# Nanobody variants against a ribosome-associated heat shock protein

Our target is the ribosome-associated heat shock protein implicated in recycling of the 50S subunit, from Synergistales.

Target sequence: MRLDKYLKLSCLVKRRSVAAEMIDAGAVRLNGRPVKPASDVSDGDIVSVAFPFRLVEARVISSDERALRRGEPAAEIVAERRLDPEKNPWDDQAESLQGGHK

Starting nanobody, numbered sequentially along the chain: DVQLVESGGGLVQAGGSLRLSCAASGFTRRPYLMYWGRQAPGKGREWVSGIAYDDGTTAYASSVKGRFTISRDNAKNTLYLQMNNLKPEDTALYYCARLDGALPSDTYWGQGTQVTVSS

Predicted structure:
Amino acid sequence: MRLDKYLKLSCLVKRRSVAAEMIDAGAVRLNGRPVKPASDVSDGDIVSVAFPFRLVEARVISSDERALRRGEPAAEIVAERRLDPEKNPWDDQAESLQGGHK
Amino acid sequence: DVQLVESGGGLVQAGGSLRLSCAASGFTRRPYLMYWGRQAPGKGREWVSGIAYDDGTTAYASSVKGRFTISRDNAKNTLYLQMNNLKPEDTALYYCARLDGALPSDTYWGQGTQVTVSS
Repeated sequence: MRLDKYLKLSCLVKRRSVAAEMIDAGAVRLNGRPVKPASDVSDGDIVSVAFPFRLVEARVISSDERALRRGEPAAEIVAERRLDPEKNPWDDQAESLQGGHK
Repeated sequence: DVQLVESGGGLVQAGGSLRLSCAASGFTRRPYLMYWGRQAPGKGREWVSGIAYDDGTTAYASSVKGRFTISRDNAKNTLYLQMNNLKPEDTALYYCARLDGALPSDTYWGQGTQVTVSS
């Protein structure tokens, strides 16, 4: 499933246009990597969203559009933390998700 | 040319109030968020309060919550910080910042306005 569509259908973001804006603003990562709106989301992926004042990380439970439209669970929240807008939201995540170089 | 200009700082006694303004000019796109930060002598910069552009969500540092109120006037392209019940530890250079993305490298800064709170 396309990332912008997944963010909307999972209710991580309220509107698809907002999802596209957040991706363009560098506010979304997939498995710790930069993304495009057309990036593919698969079950088991980690989607990270840097909202203005909080970071939310979710595991993709289902990326199947038909399942999500039936109301099946899209995501499991695995982390949430407060963001300081003066700090790069991805510095700690990059270390954690990339296997945390010693 | 883009610019952020703070005003409204000054000297005030403890328990007093000030209202800071940040006038934005030259921007052609809406921000991702705007915020106030401050830097006290001998300390690093500290985030104080921010407002999300999309939904108007506000956030506050714990040290100012309940005393400070962030707001904006979109028609005037101006960000405000109402500061009540000021304390000597609030003494700092206050600056506004605008983020056009989620990364600090996308930040525009004002030069700041000095707030001094006497005991």

All structures and outcomes here are computed predictions, plausible but untested by experiment.

## Around the three binding loops

We begin in the nanobody's CDR3, with proline in place of Leu103, which rests against the target's Pro89. This variant is predicted to bind worse, and it has no reliable pose. Proline may restrict the loop's backbone unfavorably. The starting design remains our template, the best design so far, on which each trial is built.

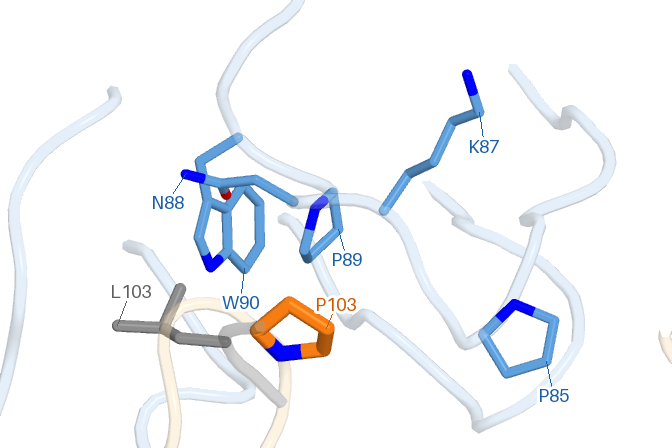
Proline (orange) in place of Leu103 (gray), with target residues including Asn88, Pro89 and Trp90 in blue. Throughout, dashed lines are the polar contacts of just the one model drawn; the text goes by what most predictions agree on, which may be fewer bonds.

Now to CDR2, and serine in place of Asp54, which only grazes the target's Val18. The design is predicted to bind better and becomes the template. Serine lightly touches the target's Val18 and Glu21, while the binder's Tyr32 and Leu33 lose some contacts. Removing a negative charge near Glu21 may be part of the reason.

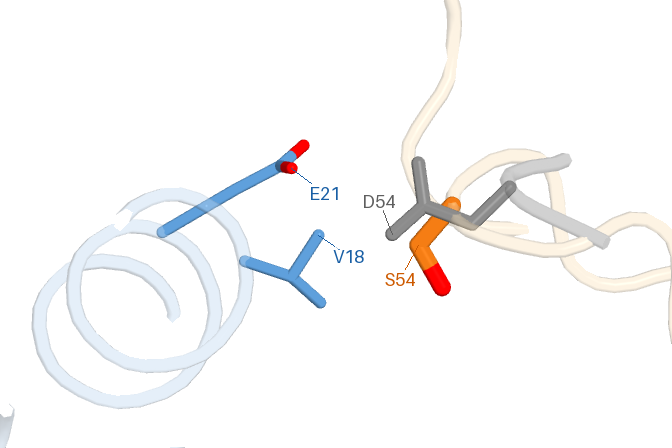
Serine in place of Asp54, beside the target's Val18 and Glu21.

In CDR1, we put glutamate in place of Arg30, which forms a salt bridge with the target's Glu21. The result is predicted to bind worse. No dependable pose emerges, but repulsion between the two glutamates is a reasonable guess.

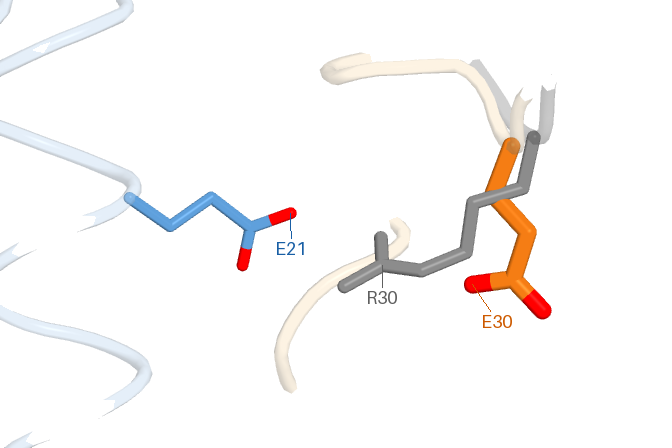
Glutamate in place of Arg30, with the target's Glu21.

What about tryptophan in place of Pro104? This CDR3 proline lies against the target's Glu86, Lys87 and Asn88. The variant is predicted to bind far worse and cannot be placed with confidence. Probably the bulky indole fits poorly where a compact ring sat, and the loop may also miss proline's rigidity.

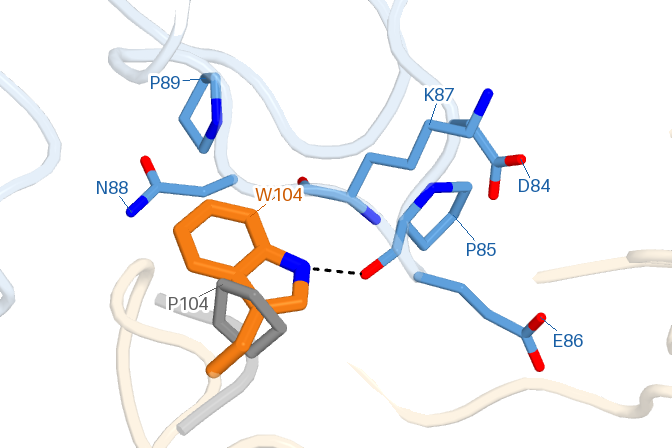
Tryptophan in place of Pro104, along the target's Asp84 to Pro89.

Next door, we try asparagine in place of Leu103, the leucine that meets the target's Pro89. This one is predicted to bind better, so the template now carries Ser54 and Asn103. Asparagine merely brushes the target's Asn88. Elsewhere, the binder's Tyr32 leaves the target's Ala25 for Ala27, Pro52 and a hydrogen bond to the Ala50 backbone, and the binder's Tyr35 leaves the target's Pro85 and Glu86. The benefit may come from this resettling of the interface.

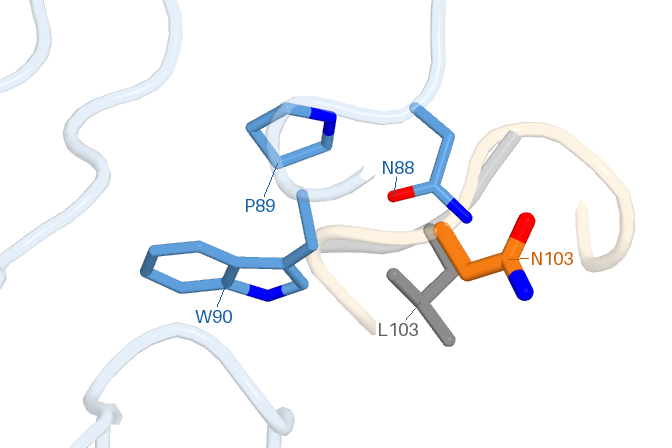
Asparagine in place of Leu103, near the target's Asn88, Pro89 and Trp90.

Further along CDR3 comes glutamate in place of Asp106, which has no steady contact with the target. With just one more methylene, the nanobody is predicted to bind far worse. Glutamate makes no steady contact either, though packing shifts elsewhere. Direct contacts don't explain this result.

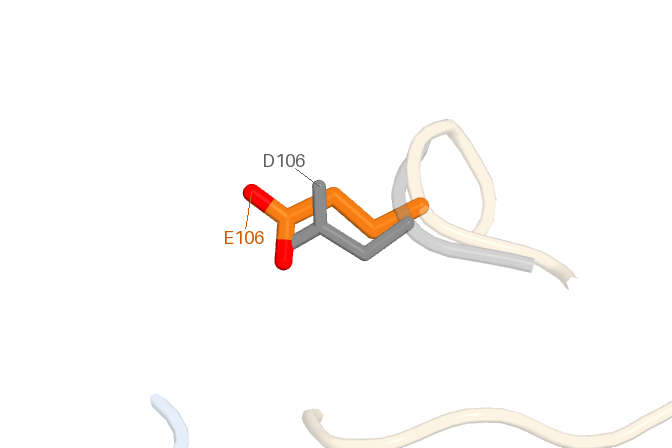
Glutamate in place of Asp106, with the old binder laid onto the new pose and no target residue close enough to draw.

Consider methionine in place of Ala102. This CDR3 alanine forms a backbone-to-backbone hydrogen bond with the target's Ala25 and sits against its Ala27 and Pro89. The variant is predicted to bind much worse. Methionine keeps those contacts and adds the target's Gly26, but the binder's Tyr32 loses its hydrogen bond and its hold on Ala27. The longer side chain may be crowding that tyrosine aside.

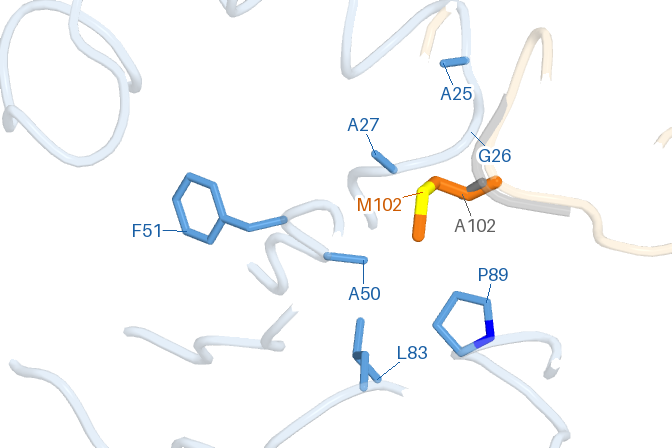
Methionine in place of Ala102, among the target's Ala25, Gly26, Ala27 and Pro89.

## CDR1 and CDR2, facing the target's helix and Pro52–Phe53 loop

The next trial puts tyrosine in place of Gly50, a CDR2 residue in faint contact with the target's Phe53. It is predicted to bind far worse. The new ring reaches the target's Pro52 and Phe53, but the binder's Tyr32 loses Pro52 and its Leu33 loses Phe53. The ring seems to compete for a surface that was already covered.

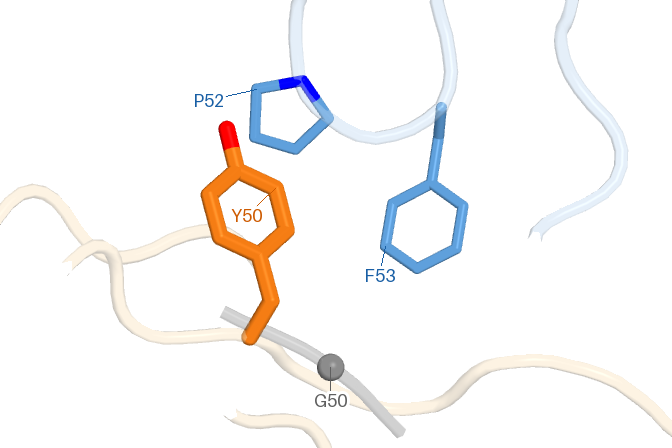
Tyrosine in place of Gly50, by the target's Pro52 and Phe53.

Take arginine in place of Tyr32, the CDR1 residue that lies on the target's Ala27 and Pro52 and hydrogen-bonds to its Ala50 backbone. Here the nanobody is predicted to bind far worse, with no trustworthy pose. A flexible, charged chain is presumably a poor substitute for a flat ring on this largely nonpolar patch.

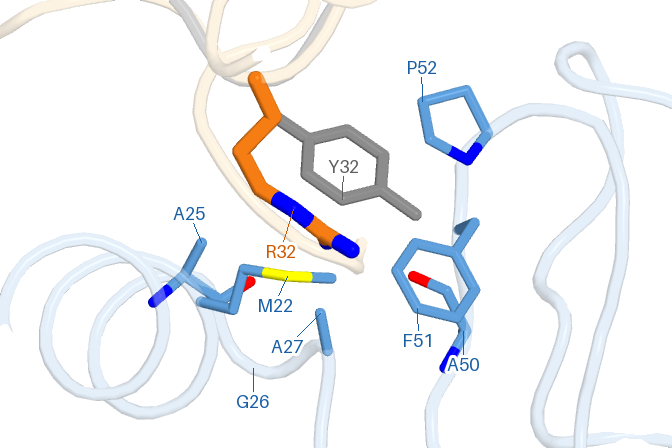
Arginine in place of Tyr32, laid onto the earlier design's pose near the target's Ala27, Ala50 and Pro52.

We return to the salt bridge with the target's Glu21, with tyrosine in place of Arg30. This variant is predicted to bind about as well as the template, which keeps its arginine. Tyrosine hardly reaches Glu21, so the bridge appears dispensable. That suggests the earlier glutamate suffered mainly from its negative charge.

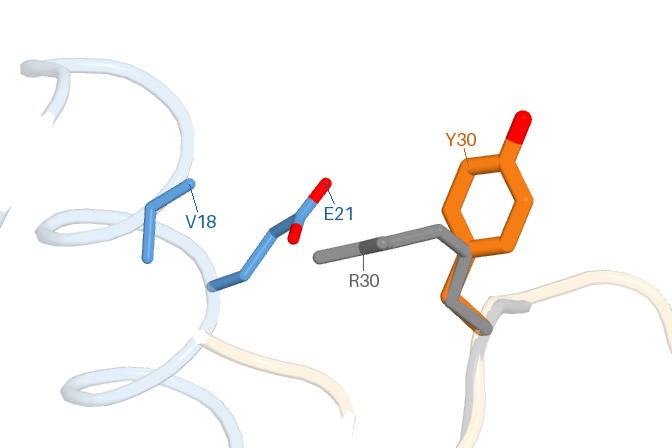
Tyrosine in place of Arg30, near the target's Val18 and Glu21.

Back in CDR2, we have tyrosine in place of Thr57, which skims the target's Phe53. The design is predicted to bind much worse. For all its size, tyrosine only grazes the target's Phe53 and Arg54, while the binder's Trp47, Ala52 and Ala102 lose some packing. The bulk may shift the nanobody while offering little in return.

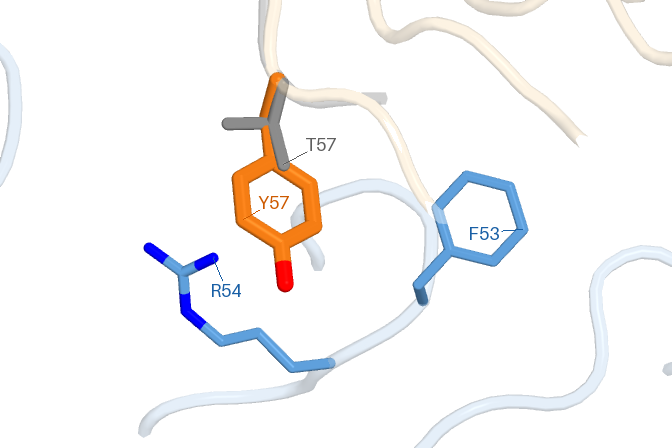
Tyrosine in place of Thr57, beside the target's Phe53 and Arg54.

Now asparagine in place of Ser54, which in the current template rests on Met22 of the target's helix. This substitution gives a nanobody predicted to bind far worse. Asparagine meets the target's Val18 instead, and packing shifts around the binder's Tyr32, Trp47 and Ala52. A polar amide may sit awkwardly on this hydrophobic part of the helix.

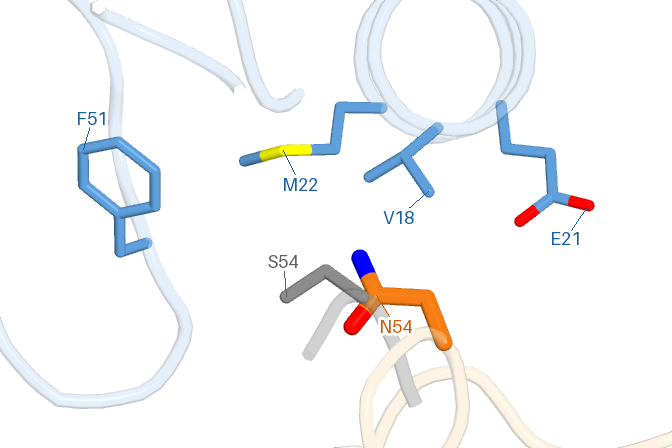
Asparagine in place of Ser54, with the target's Val18, Glu21, Met22 and Phe51.

In CDR1, we try glutamate in place of Leu33, which covers the target's Pro52 and Phe53. The variant is predicted to bind far worse, and its pose is uncertain. Burying a carboxylate against those nonpolar rings would likely strip away its water without supplying a partner.

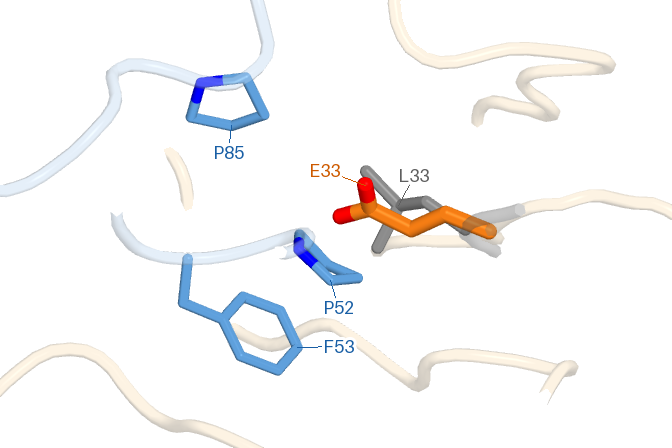
Glutamate in place of Leu33, with the target's Pro52, Phe53 and Pro85.

## CDR2 beside the target's Met22

Suppose we put arginine in place of Ser54, the serine touching the target's Met22. The result is predicted to bind far worse. Arginine forms a salt bridge with the target's Glu21 and leans on Val18, but it misses Met22, and the other contacts shift as they did with asparagine. The new charge pair apparently cannot make up for the altered fit.

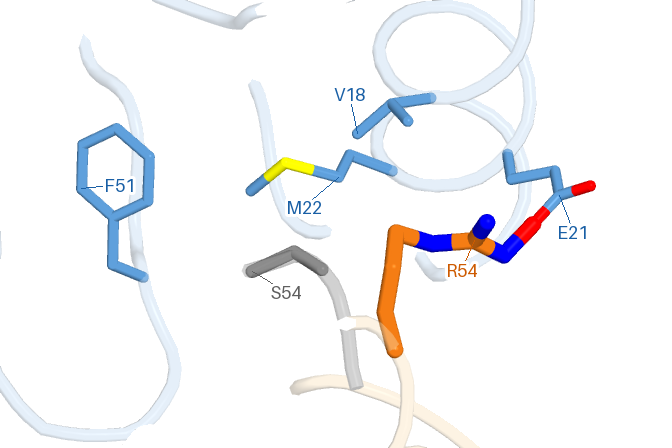
Arginine in place of Ser54, near the target's Val18, Glu21, Met22 and Phe51.

Glycine in place of Ser54 removes the side chain at that Met22 contact altogether. This design is predicted to bind worse. Glycine only brushes the target's Val18 and Glu21, and the binder's Tyr32 loses its hydrogen bond. Lost packing and a looser loop may both contribute.

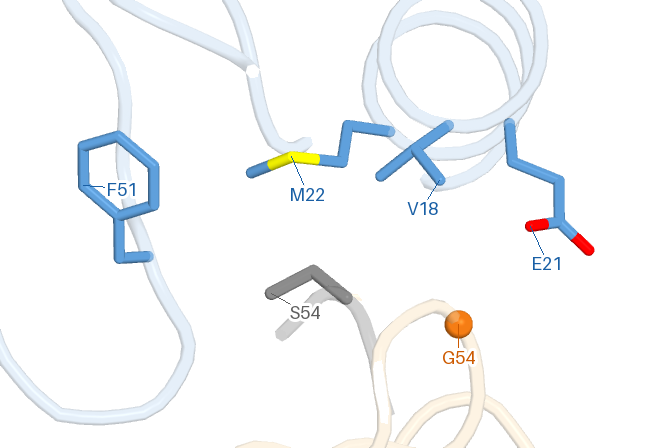
Glycine in place of Ser54, facing the target's Val18, Glu21, Met22 and Phe51.

And tyrosine in place of Ser54, at the same contact with the target's Met22? It is predicted to bind better and becomes the template. Tyrosine lies across the target's Val18, Glu21 and Met22, and the binder's Asp55 gains contact with the target's Phe51. The ring probably helps by covering more of the helix while keeping Met22 and leaving the other contacts intact.

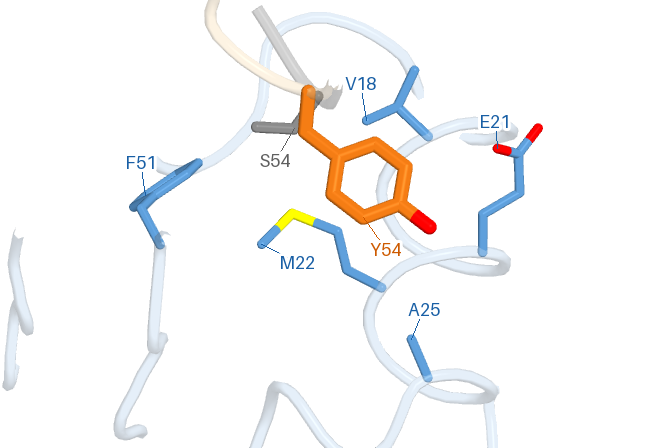
Tyrosine in place of Ser54, with the target's Val18, Glu21, Met22, Ala25 and Phe51.

## The interface as a whole

The best design overall carries tyrosine in place of Asp54 and asparagine in place of Leu103, and it is predicted to bind far better than the start, with a confidently modelled interface.

Final sequence: DVQLVESGGGLVQAGGSLRLSCAASGFTRRPYLMYWGRQAPGKGREWVSGIAYYDGTTAYASSVKGRFTISRDNAKNTLYLQMNNLKPEDTALYYCARLDGANPSDTYWGQGTQVTVSS

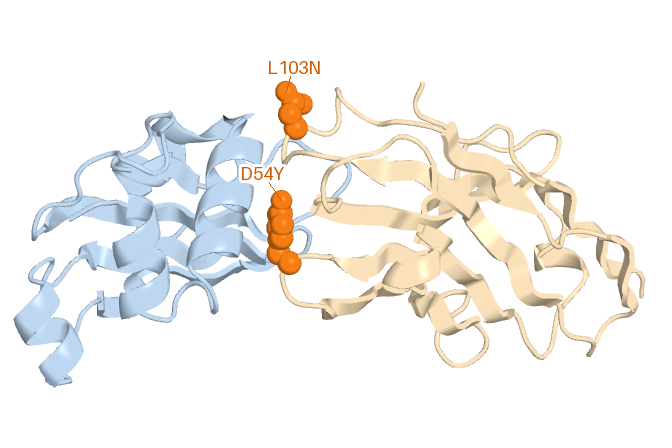
The final complex, with the target pale blue, the binder pale orange, and the binder's Tyr54 and Asn103 side chains as orange spheres.

So what does this target want? At its helix, the predictions favor tyrosine at binder position 54, spanning the target's Val18, Glu21 and Met22, over serine, glycine, asparagine or arginine. Binder position 30 accepts arginine or tyrosine, but glutamate is disfavored.

Around the target's Pro52 and Phe53, they favor aromatic and nonpolar cover from the binder's Tyr32 and Leu33, accompanied by its Trp47, Ala52 and Ala59. The binder's Asp55 adds a salt bridge to the target's Arg54, although no trial tests it.

In CDR3, they favor a small Ala102 with its backbone bonded to the target's Ala25, a polar Asn103, a compact Pro104 against the target's Glu86 to Asn88, and aspartate kept at 106.

In the binder, the predictions argue against charges at 32 and 33, proline at 103, and added bulk at 50, 57, 102 and 104. A larger side chain seems most useful when it adds contact without costing its neighbors theirs.